Designing a minibinder against sporulation lipoprotein YhcN/YlaJ

The target is the sporulation lipoprotein YhcN/YlaJ from Virgibacillus, possibly a single domain of it. Its sequence is: MNSYQILFTLGIIFFLFGCNPNTDSDPSQNGQIDGVNFTNISTEASIDQSVSNSAKQSLSQHKEITNIYAVNTEGDLVIAIEVHHNERFKLAKIRKNLHKKMEKVFRDHKVQLSTDQKIVIETKRLEKQIQNRDISKKKLEKEVKHLIKLMNEQT

The starting binder has 94 residues: SREELIEKYKDPDALREKVMEIVKKHDDLSEEKAEKVVDAFMEFRRKNVRKFEEPDDFMDKLFDRLRENFKLSPHFYAELFGMRDVIFYAGKRQ

The site on the target spans a helical stretch bearing S50, V51, S54 and S58, another bearing K100, K101, M102, K104 and V105, and the loop residues Q61, H62, F106 and R107. The binder meets it mainly with helices 4 and 5. All structures and outcomes here are computed, and nothing has been measured. Each trial makes one edit to the parent, the best design so far.

Trial 1 changes P to F at position 74 in binder helix 5, where proline rests against target F106. Predicted affinity falls sharply. The variant cannot be placed reliably on the target, perhaps because the bulky ring does not fit where the compact proline does.

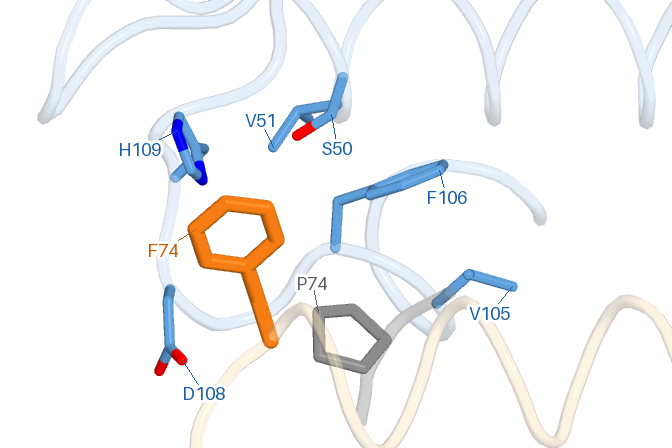
P to F at position 74 near target V51, V105 and F106, with the old side chain gray, the new one orange and target residues blue. Here and below, any dashes link polar atoms that lie close in one sampled model; the discussion ignores those that don't recur across predictions.

Trial 2 changes R to E at position 84 in helix 5. The arginine hydrogen-bonds to target H62 and the backbone of S58. The variant ranks better and becomes the parent. Glutamate forms a salt bridge with target K101, so the gain probably comes from placing a negative charge near that lysine.

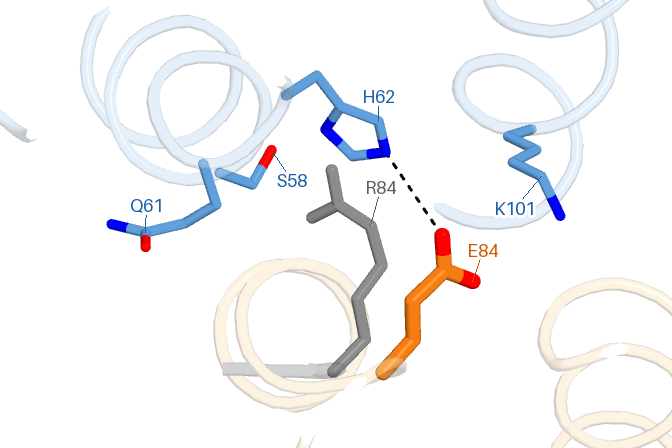
R to E at position 84, with target S58, Q61, H62 and K101.

Trial 3 changes H to R at position 75 in helix 5, where histidine lies against target S50, V51 and S54 and hydrogen-bonds to S54. Predicted binding is greatly reduced. No dependable pose emerges, suggesting that a long, charged chain cannot reproduce the ring's fit.

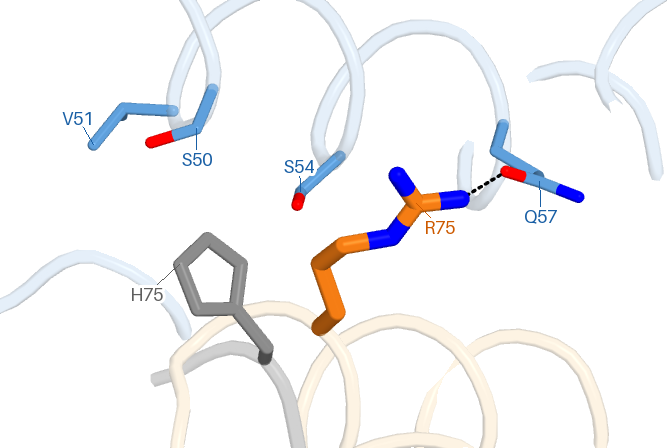
H to R at position 75, with target S50, V51 and S54.

Trial 4 changes A to G at position 78, removing a helix 5 methyl group that touches target S54. This is expected to hurt badly, and the binder's placement becomes uncertain. Glycine likely leaves a gap and may also loosen the helix.

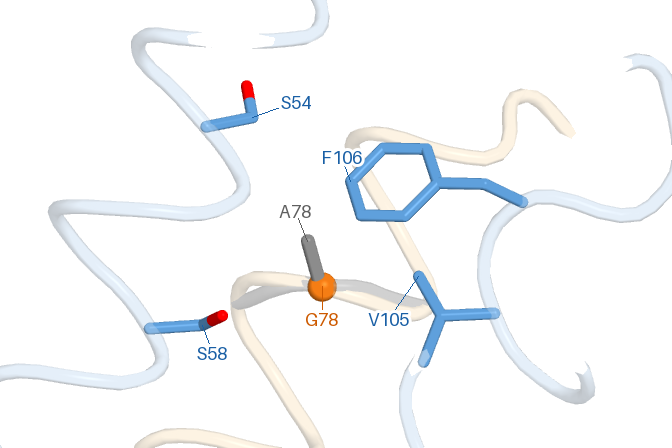
A to G at position 78, overlaid on the parent's pose beside target S54, S58 and F106.

Trial 5 changes G to E at position 82 in helix 5, where glycine just grazes target S58 and Q61. The variant ranks far worse and has no convincing pose. A charged group may be costly to shield from water here.

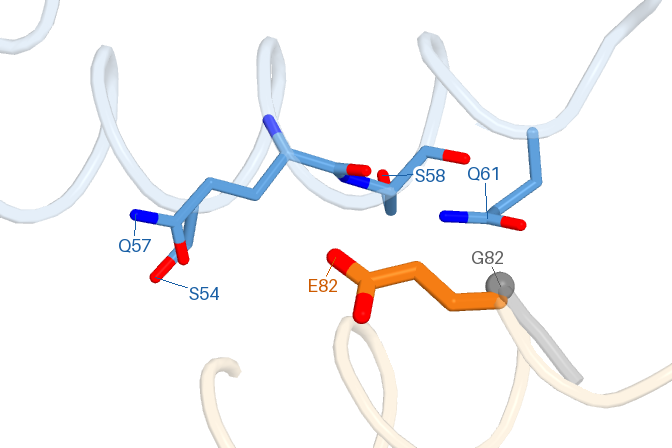
G to E at position 82, overlaid on the parent's pose beside target S58 and Q61.

Trial 6 changes F to V at position 81 in helix 5. The phenylalanine contacts target H62, K101, M102 and V105. Predicted affinity increases, and the edit is kept. Valine still meets target K101 and V105, while binder A78 regains a contact with target F106 that was lost in trial 2. A smaller hydrophobic group may let the helix settle more snugly.

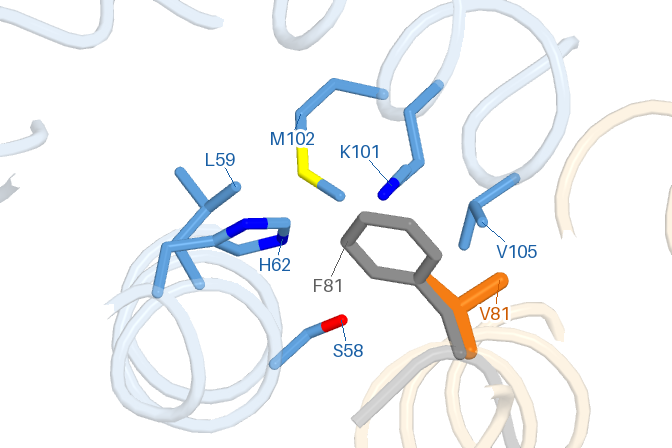
F to V at position 81, with target H62, K101, M102 and V105.

Trial 7 changes H to E at position 75, replacing the ring that touches target S50 and V51 and hydrogen-bonds to S54. Predicted affinity decreases steeply. Glutamate hardly reaches those residues, and the salt bridge from binder D56 to target K101 is among the losses elsewhere. With both charges faring poorly, histidine's shape and hydrogen bond seem to be what matters.

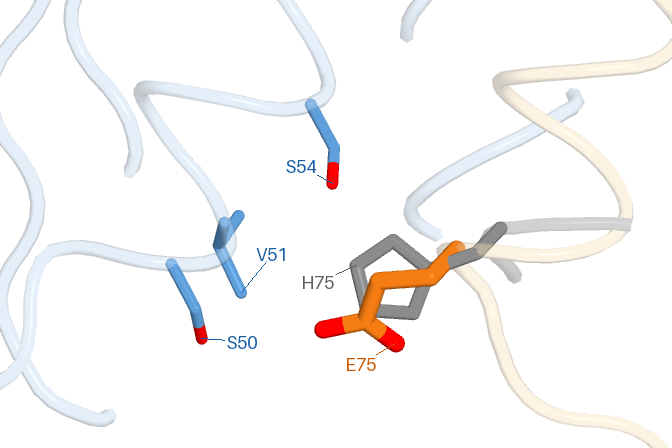
H to E at position 75, with target S50, V51 and S54.

Trial 8 changes A to F at position 78, where alanine now sits against target S54 and F106. Predicted binding is much reduced. No reliable complex is found, probably because the space is too tight for a ring.

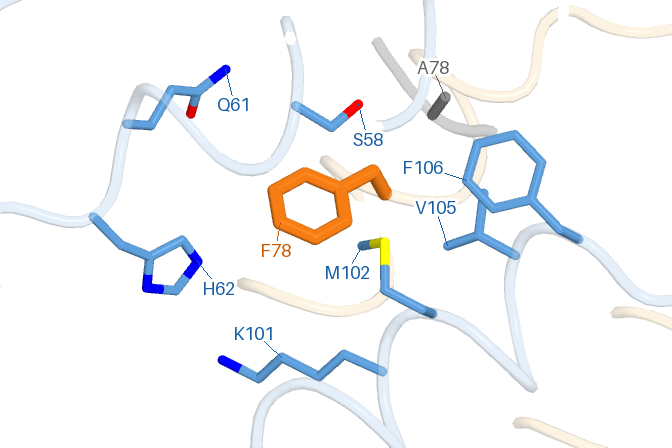
A to F at position 78, with target S58, M102, V105 and F106.

Trial 9 changes G to N at position 82, still only lightly in touch with target S58 and Q61. The design ranks far worse. Asparagine hydrogen-bonds to target S58, Q61 and H62, but binder H75 loses its packing against target S50 and V51, and binder D56 its salt bridge with target K101. The new bonds appear to displace more useful contacts.

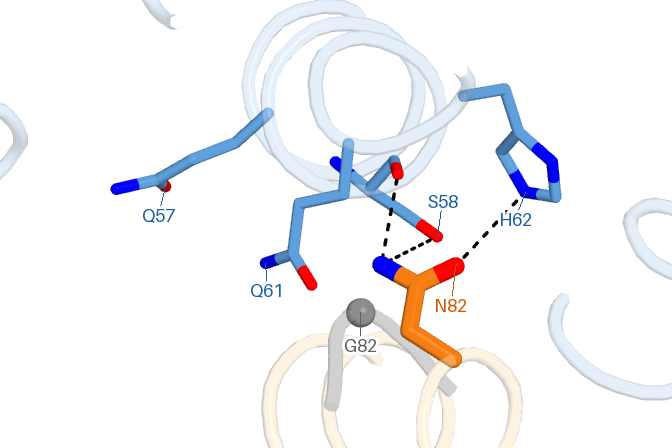
G to N at position 82, with target S58, Q61 and H62.

Trial 10 changes R to H at position 67 in helix 4. The arginine hydrogen-bonds to the backbone of target K104 and lies against target R107, another positive residue. Predicted affinity rises, making this the parent. Histidine keeps both contacts and adds a hydrogen bond to R107. In the shifted pose, binder F63 reaches target V105, while binder A78 leaves target F106. Relief of charge repulsion is a likely reason for the gain.

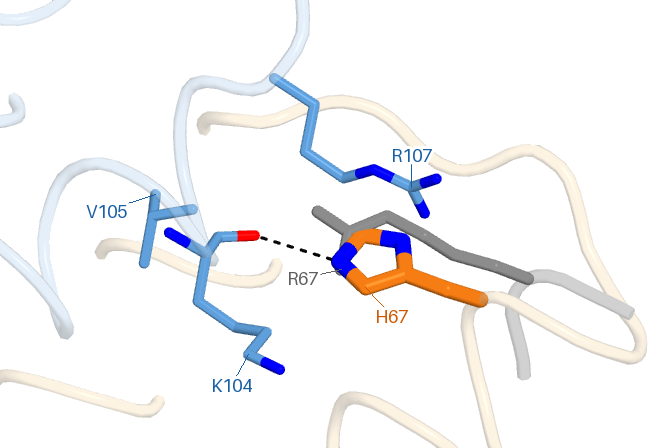
R to H at position 67, with target K104, V105 and R107.

Trial 11 changes V to G at position 81, where valine now presses against target S58 and K101. The result is a large fall in predicted affinity. The binder moves, and glycine offers only a backbone hydrogen bond to target Q61. Some hydrophobic bulk seems necessary here.

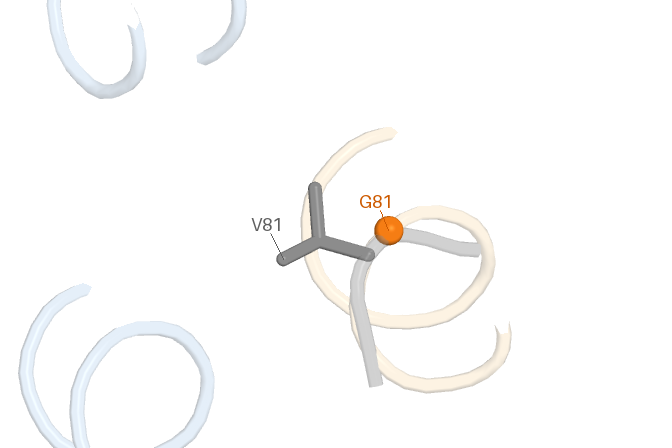
V to G at position 81, with the parent overlaid on the variant's pose and no target residue near enough to draw.

Trial 12 changes A to H at position 78, whose methyl group touches target S54. This variant ranks far worse. Histidine hydrogen-bonds to target S58 and leans on S58 and V105, but in a different pose. As with phenylalanine, the ring probably cannot fit the parent's arrangement.

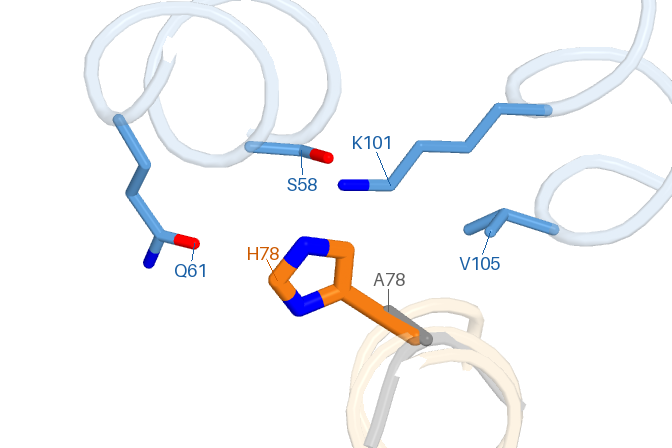
A to H at position 78 near target S58 and V105, with the parent overlaid on the variant's pose.

Trial 13 changes G to L at position 82, where glycine skims target S58 and Q61. Predicted binding is essentially unchanged, and the parent stays. Leucine rests on target Q61 in a shifted pose, and binder P74 picks up target V105. The trouble with glutamate and asparagine may therefore be polarity more than size.

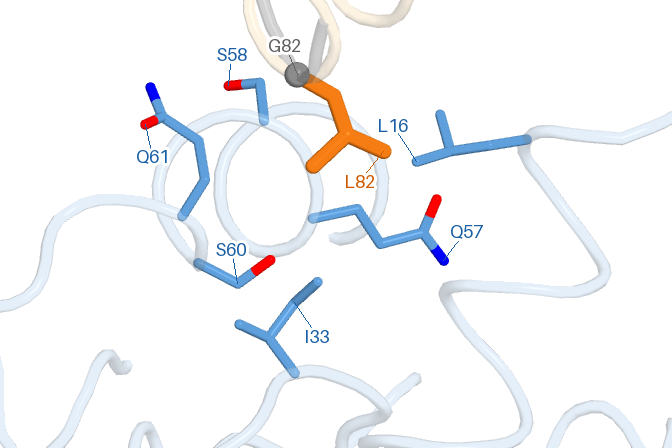
G to L at position 82 near target S58 and Q61, with the parent overlaid on the variant's pose.

Trial 14 changes V to T at position 81, putting a hydroxyl in place of a methyl on the side chain that contacts target S58 and K101. Predicted affinity decreases greatly. The pose shifts, but threonine touches the same residues, so the contacts do not explain the loss. Burying a polar group may be the cost.

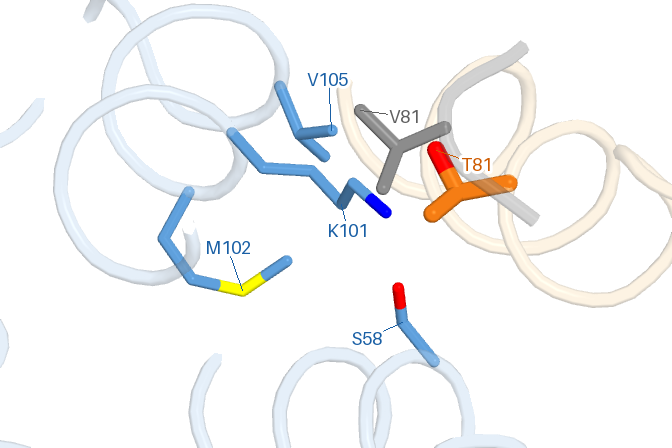
V to T at position 81, with target S58, K101, M102 and V105.

Trial 15 changes D to Y at position 60 in helix 4, where aspartate forms salt bridges with target K100 and K104. The edit is expected to hurt. Tyrosine lies along target K100, K101 and K104, the pose shifts, and binder D56 and F63 lose contacts. Salt bridges gained elsewhere apparently do not make up for removing an acid from among these lysines.

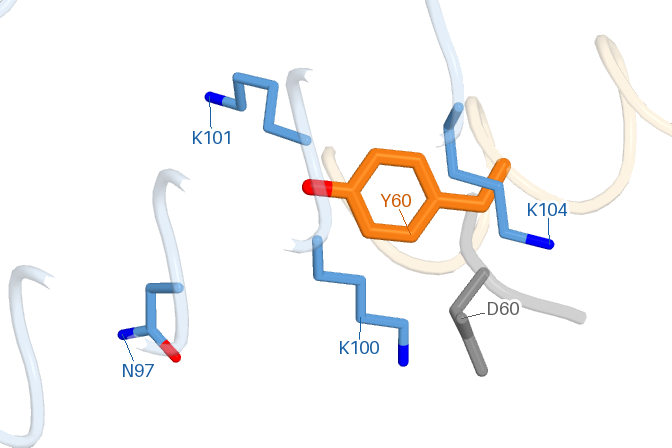
D to Y at position 60, with target K100, K101 and K104.

Trial 16 changes E to H at position 84. The glutamate now hydrogen-bonds to target Q61 and H62 as well as pairing with K101. Predicted binding is reduced. In a shifted pose, histidine touches target H62 and hydrogen-bonds to K101, likely a weaker substitute for the salt bridge.

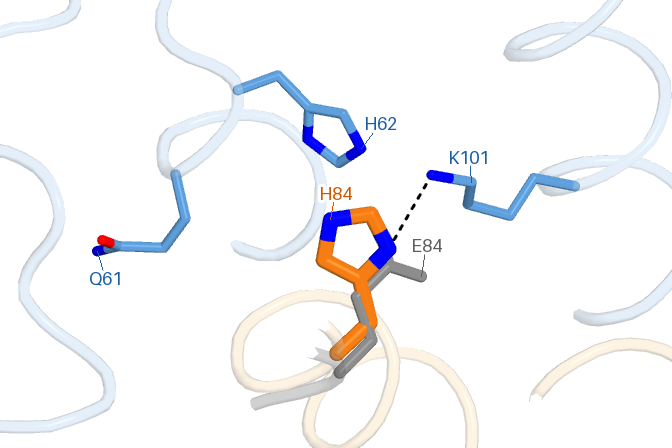
E to H at position 84, with target Q61, H62 and K101.

Trial 17 changes H to G at position 67, removing the ring that engages target R107 and the backbone of K104. Predicted affinity falls a long way. Glycine makes no lasting contact, the binder shifts, and its F63 parts from target V105. Avoiding repulsion seems insufficient without a side chain to hold this spot.

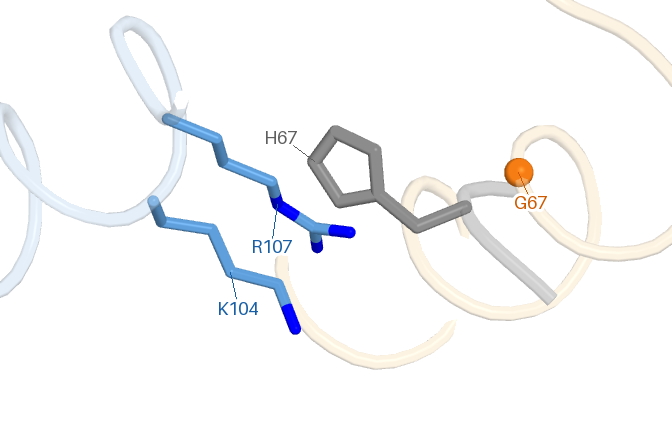
H to G at position 67, with target K104 and R107.

Trial 18 changes E to L at position 84, replacing the partner of target Q61, H62 and K101. The variant ranks worse. The pose shifts and leucine only brushes target K101, which again points to the value of the carboxylate.

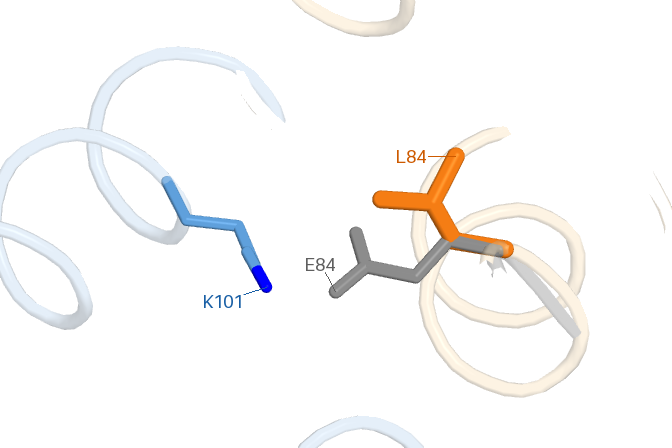
E to L at position 84 near target K101, with the parent overlaid on the variant's pose.

The best design is the one from trial 10, carrying R to H at position 67, F to V at position 81 and R to E at position 84. It ranks far better than the start, and its interface is predicted with confidence. Its sequence is: SREELIEKYKDPDALREKVMEIVKKHDDLSEEKAEKVVDAFMEFRRKNVRKFEEPDDFMDKLFDRLHENFKLSPHFYAELVGMEDVIFYAGKRQ

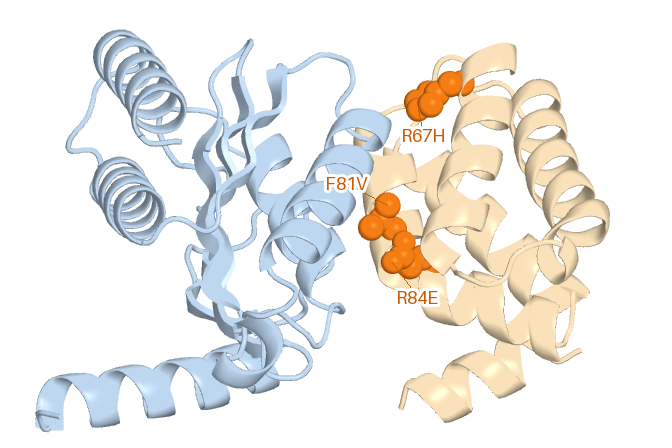
The final complex, with the target pale blue, the binder pale orange and the side chains that differ from the start as orange spheres.

On binder helix 4, the predictions favor acids facing the target's lysines. D56 pairs with target K101, D60 with K100 and K104, and D64 with K104, although only D60 is tested by an edit. Binder F63 adds packing against target K104 and V105. At position 67, beside target R107, a hydrogen-bonding histidine is preferred to either a positive arginine or glycine.

On binder helix 5, they favor a close fit of compact residues: proline at 74 against target F106, histidine at 75 against target S50, V51 and S54, alanine at 78 and hydrophobic valine at 81. Glutamate at 84 complements target Q61, H62 and K101. The predictions argue against a large ring at 74 or 78, charged replacements at 75, glycine at 78 or 81, polar side chains at 81 or 82, and loss of the acids at 60 and 84.